Researcher: The target is a polymer-forming cytoskeletal protein from Spirochaetota: MAKYKEKEPERDITVLGEKTRFEGFLKFSEELHIAGTFNGTIDALGALVIKKGASCSADYVTAASIVVDGQVSGDMTAGDRIEIRSGGSVRGNLTTSRLKIADGVSFEGQVEMIRPNADIDLFSSRPDMLKDQLRLNPDQ

The starting minibinder is: PREEVSRIVEVDGVEYSVTGVFDDDKLVSVSPREVENPDVQPPIEYEAAEDPNDRPKVIITLGGKKKLVFYLGMSAEEFEEVLSQ

In silico complex, binder last:
């Protein structure tokens, strides 16, 4: 083992395909790619990628990192970073420690910056209305 | 109240409209756009400060070479001074 610096971590990537239309609550721990249409709420521990051609309409999105190549309407929080790539479109408020917006991006909304490694600030810097709504009905 | 301040910045013969959005005279976002091609949005980077006494910064790059640095929370007057240089 001393010869290798670090093994490449194995990751499961879940893909909501281009023909998928999903409504509801989505929770994942590793990496999720949305290539289709999504309406609802995303609560994630890992990386979220909104693929080109995808349409995501969410009241609230939480992930460790978010990359947008497609269209998103809604508020997004990512403790590590949010990146909007060329051709991406975002309408909503962003909360993150680092935001990168490439050429040819359409972005409209407010940006709230949080400090890196501020676990409490990552979730407490947003209104808890969406989180409380999710908690109020855990068995429904 | 929300206000907007815009100014034209020219780089190599290309004009960019740089718009700052303010909440109660405190900068909350910067939106650069090429005047003749408004679909072209130059790169923007927001970066949180590690030091709690420092404000987050916003860096835009115009024409691939001119960098302008803004700080969130700056006044509209300070914002205009950055654009006039």
């Amino acid at each position: 083992m001393a010869k290798y610096k670090e093994k490449e971590p194995e990751r499961d990537i879940t893909v909501l395909g281009e023909k998928t239309r999903f409504e509801g609550f989505l929770k994942f721990s590793e990496e999720l790619h949305i290539a289709g249409t999504f309406n609802g709420t995303i609560d994630a521990l890992g990386a979220l990628v909104i693929k080109k051609g995808a349409s995501c309409s969410a009241d609230y999105v939480t992930a460790a990192s978010i990359v947008v190549d497609g269209q998103v309407s809604g508020d997004m929080t990512a403790g590590d970073r949010i990146e909007i790539r060329s051709g991406g479109s975002v309408r909503g408020n962003l909360t993150t420690s680092r935001l990168k917006i490439a050429d040819g991006v359409s972005f409209e909304g407010q940006v709230e910056m949080i400090r890196p490694n501020a676990d409490i600030d990552l979730f407490s810097s947003r209104p808890d209305m969406l989180k409380d709504q999710l908690r109020l009905n855990p068995d429904q | 109240p929300r206000e907007e301040v815009s100014r034209i910045v020219e780089v190599d013969g290309v004009e960019y409209s740089v718009t700052g959005v303010f909440d109660d005279d405190k900068l909350v976002s910067v939106s650069p756009r090429e005047v003749e091609n408004p679909d072209v949005q130059p790169p923007i980077e927001y970066e949180a400060a590690e030091d709690p006494n420092d404000r987050p910064k916003v860096i835009i790059t115009l024409g691939g070479k001119k960098k302008l640095v803004f700080y969130l929370g700056m006044s509209a007057e300070e914002f205009e001074e950055v654009l006039s240089q």

Modeller: All structures and binding outcomes here are computed predictions, not measurements.

Researcher: In the first trial, is I44->V/Y46->F in the binder expected to enhance or reduce affinity?

Modeller: Expected to reduce it greatly. Binder I44 and Y46 pair their backbones with target I101 and L99, and Y46 rests against target L99, V111 and M113. The variant loses a methylene and a hydroxyl, but cannot be placed reliably, so its contacts are unknown.

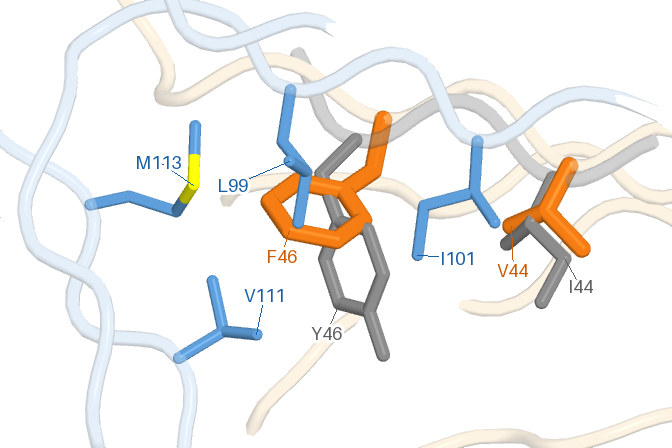
Binder I44->V/Y46->F by target L99, I101, V111 and M113, with old side chains gray, new ones orange and target residues blue. Each close-up shows one of several predicted models, with close polar atoms joined by dashes; a bond that most other predictions lack is treated as absent in the text.

Researcher: True or false: Q41->Y/E47->D would cost some binding.

Modeller: True, predicted binding falls, with no clear placement. Binder Q41 hydrogen-bonds to target G104 through the backbone and touches V105, while binder E47 only grazes the target. A bulky ring at 41 may disturb that loop.

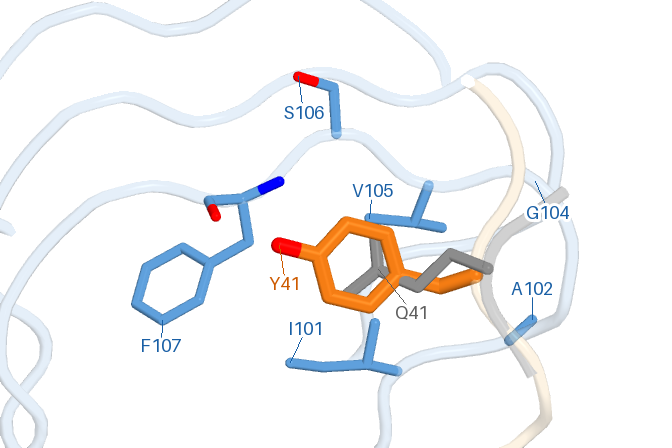
Binder Q41->Y by target I101, A102 and G104 through F107.

Researcher: What is your best estimate: does D39->Y/Y46->V strengthen, weaken or preserve binding?

Modeller: Weakens it sharply, by this estimate, leaving the complex uncertain. Binder D39 has no stable contact to lose, whereas valine at 46 probably cannot span the hydrophobic patch that tyrosine covers.

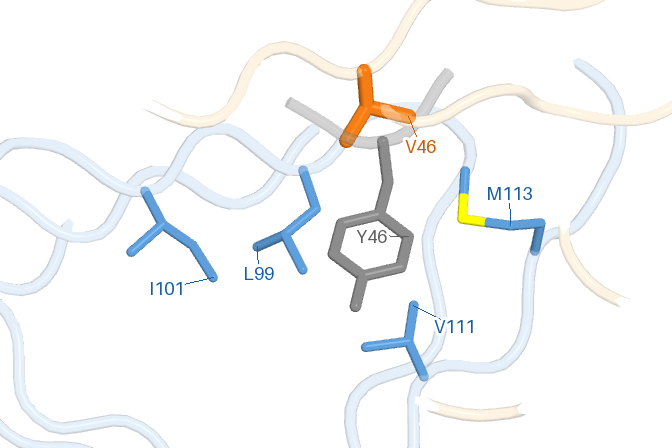
Binder Y46->V by target L99, I101, V111 and M113.

Researcher: Is P43->E/Y46->F expected to be affinity-enhancing or affinity-reducing?

Modeller: Expected to be strongly reducing, without a dependable bound structure. Binder P43 lies against target D103, which could repel a glutamate. Losing the tyrosine hydroxyl may also contribute.

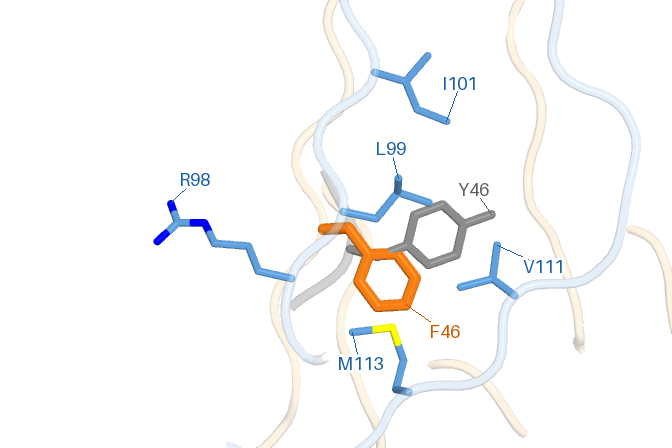
Binder Y46->F by target R98, L99, I101, V111 and M113.

Researcher: True or false: P42->D/P52->D would cost binding.

Modeller: True, much predicted binding is lost. Binder P42 skims target I101 and D103, and binder P52 leans on target R115. The new contacts are unresolved, but removing prolines may loosen both loops, and target D103 may repel an aspartate at 42.

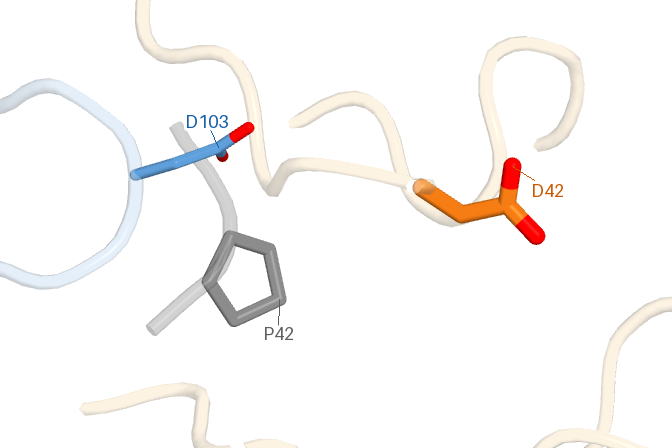
Binder P42->D by target D103.

Researcher: Would you estimate that S29->D/Y46->F strengthens, weakens or preserves binding?

Modeller: Weakens it greatly, by this estimate, with no trustworthy placement. Binder S29 hardly reaches target G109. Every pair containing Y46->F fares badly, suggesting that the hydroxyl matters, although the contacts don't show why and that substitution never appears alone.

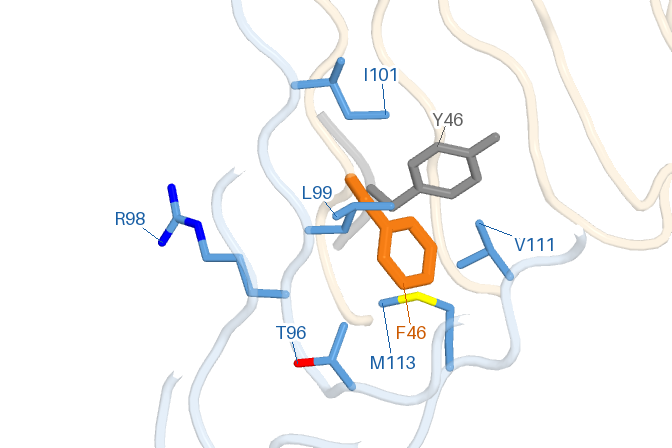
Binder Y46->F by target L99, I101, V111 and M113.

Researcher: Should P43->A/A49->P enhance or reduce affinity?

Modeller: It is expected to enhance it greatly, and replaces the starting design as the current lead. Binder A43 keeps the contact with target D103, position 49 now brushes target P116 instead of R115, and binder V40 gains contact with target V105. Alanine may relax one loop while proline stiffens another, but their contributions can't be separated.

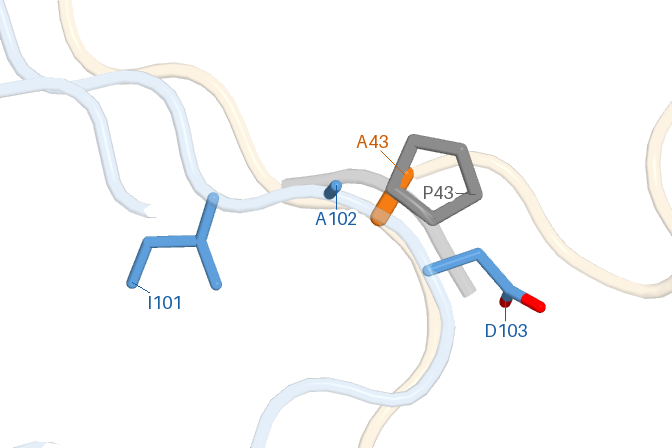
Binder P43->A by target I101, A102 and D103.

Researcher: True or false: R33->Y/P42->K would cost the current lead some binding.

Modeller: True, the predicted loss is large, and no convincing complex emerges. Binder R33 donates a hydrogen bond to the backbone of target F107, which tyrosine may not reproduce. Binder P42 scarcely meets target D103, so its role may be to shape the loop.

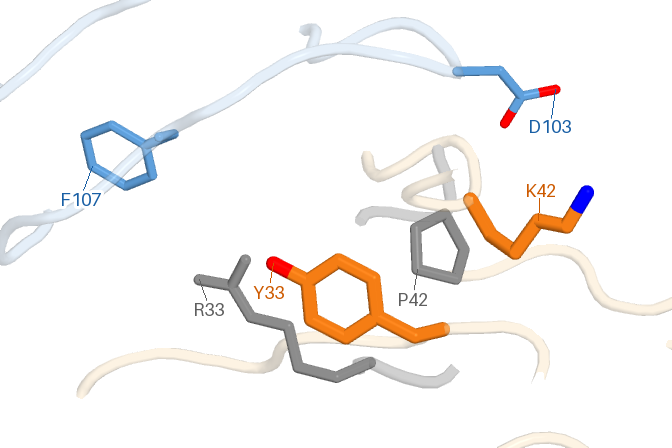
Binder R33->Y/P42->K by target D103 and F107.

Researcher: What is your estimate for I44->V/E45->L: stronger, weaker or preserved binding?

Modeller: Much stronger, by this estimate, and both substitutions carry forward. Binder V44 keeps the backbone bond to target I101 and also nestles against it. Where binder E45 only grazes target L99, leucine lies against target R98 and K100, plausibly along their hydrocarbon stems. Binder P52 loses its packing against target R115.

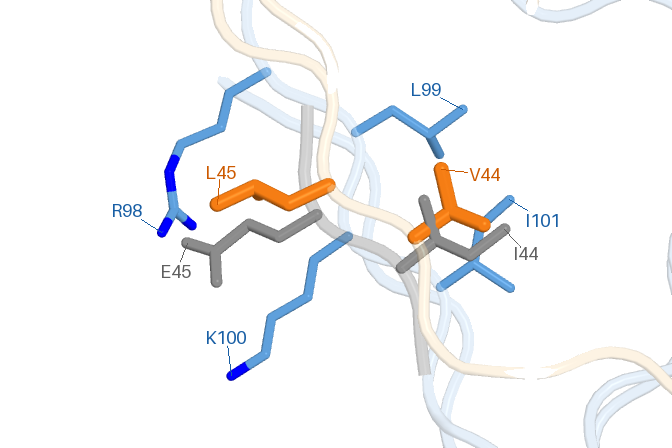
Binder I44->V/E45->L by target R98, L99, K100 and I101.

Researcher: Is V44->Q/L45->E expected to enhance or reduce affinity?

Modeller: Expected to do neither, so the current lead stays. Binder Q44 retains both interactions with target I101, while glutamate gives up leucine's packing. Other contacts shift and may compensate: binder Q41, for example, leaves target I101 and bonds to the backbone of target F107. Leucine therefore seems dispensable, at least alongside binder Q44.

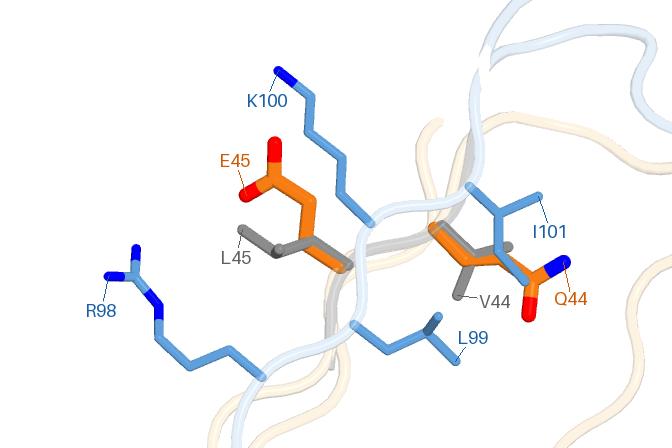
Binder V44->Q/L45->E by target R98, L99, K100 and I101.

Researcher: True or false: Y46->D/A48->N would sacrifice some binding.

Modeller: True, modelled binding drops steeply, and the variant's position is uncertain. Aspartate would put a charge where binder Y46 covers target L99, V111 and M113, which is probably costly. Binder A48 sits against target S97, backbone bonded to backbone, and asparagine may crowd it.

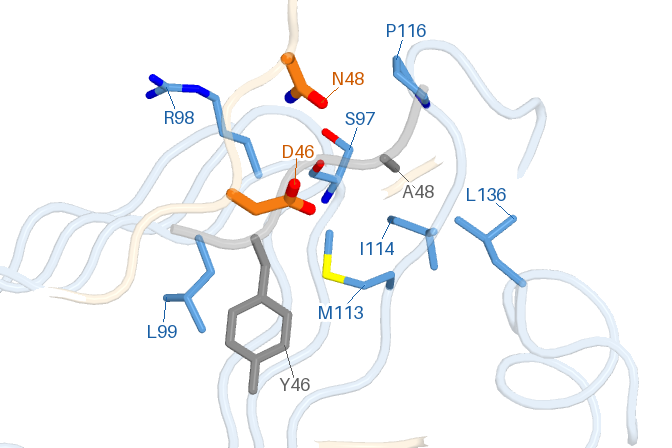
Binder Y46->D/A48->N by target S97, R98, L99, M113, I114 and P116.

Researcher: By your estimate, does D39->E/D54->E strengthen, weaken or preserve binding?

Modeller: Strengthens it, by this estimate, making this the current lead. Position 39 keeps its backbone hydrogen bond to target S106. Position 54, previously without a lasting contact, bonds through its backbone to target R115, as binder P49 and D51 now do, and binder A48 gains contact with target M113. With charges unchanged, a shift in loop shape is a plausible cause.

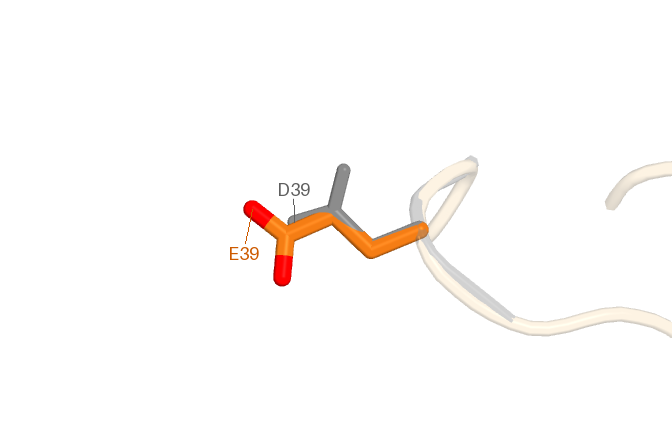
Binder D39->E, with no target residue near enough to draw.

Researcher: Would you expect R2->H/E47->D to enhance or reduce affinity?

Modeller: Neither, in the prediction, so the current lead stands. Binder R2 rests against target Q110, which histidine only brushes. At 47, the shorter aspartate loses packing against target R98 but keeps the salt bridge, which may be sufficient.

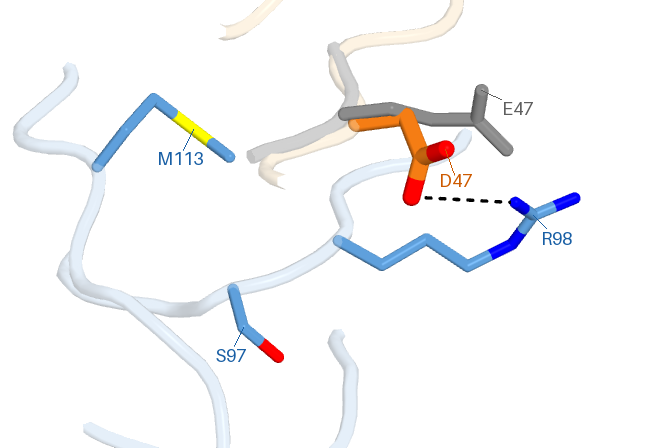
Binder E47->D by target S97, R98 and M113.

Researcher: True or false: R33->L/P42->F would cost some binding.

Modeller: True, computed binding falls heavily, with no reliable arrangement. Leucine can supply neither binder R33's hydrogen bond to target F107 nor its salt bridge with target E108. Phenylalanine may also distort the loop passing target I101 through D103.

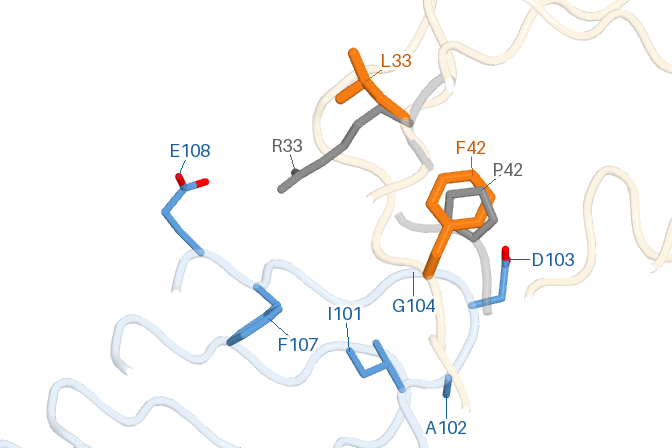
Binder R33->L/P42->F by target I101 through G104, F107 and E108.

Researcher: Your best estimate for R33->W/V44->D: strengthened, weakened or preserved binding?

Modeller: Greatly weakened, by this estimate, and the new contacts are unclear. Tryptophan removes the charge that pairs with target E108, while aspartate would bring a charge against hydrophobic target I101. Either could be responsible.

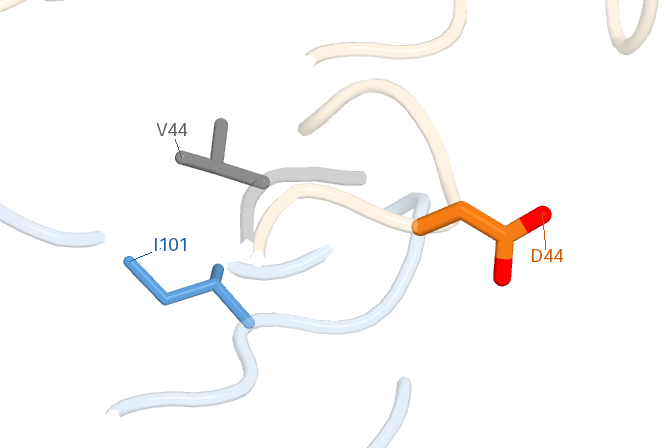
Binder V44->D by target I101.

Researcher: Is A43->Y/A48->H expected to enhance or reduce affinity?

Modeller: Expected to reduce it greatly, with no settled placement. Binder A43 fits against target A102 and D103, and binder A48 against target S97 and M113. Rings may be too large for these close approaches.

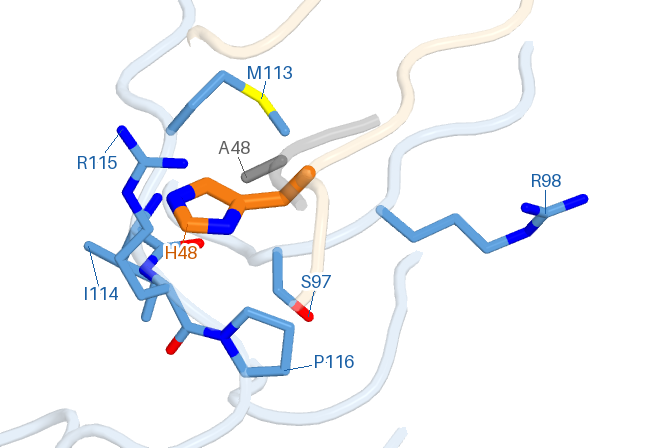
Binder A48->H by target S97, R98 and M113 through P116.

Researcher: Which design comes out best overall?

Modeller: The one carrying D39->E/P43->A/I44->V/E45->L/A49->P/D54->E. It has a confidently modelled interface and is predicted to bind far better than the start.

Its sequence is: PREEVSRIVEVDGVEYSVTGVFDDDKLVSVSPREVENPEVQPAVLYEAPEDPNERPKVIITLGGKKKLVFYLGMSAEEFEEVLSQ

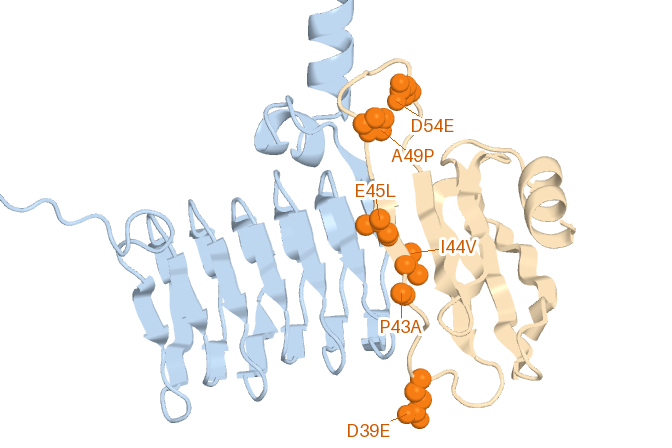
The final complex, with the target pale blue, the binder pale orange and side chains differing from the start as orange spheres.

Researcher: What does this target want from a binder?

Modeller: The predictions favor backbone pairing, from binder positions 41, 44, 46 and 48 to target G104 and V105, I101, L99 and S97, respectively, with the following binder loop offering its backbone to target R115. Among binder side chains, they favor tyrosine at 46 over target L99, V111 and M113, arginine at 33 by target F107 and E108, and an acid at 47 facing target R98. Alanine suits 43 and 48, and valine with leucine suits 44 and 45, though glutamine with glutamate does about as well.

They argue against replacing binder Y46, R33 or P42, putting acids at 42 through 44, or adding bulk at 43 and 48. Because the substitutions come in pairs, each single-position preference remains an inference.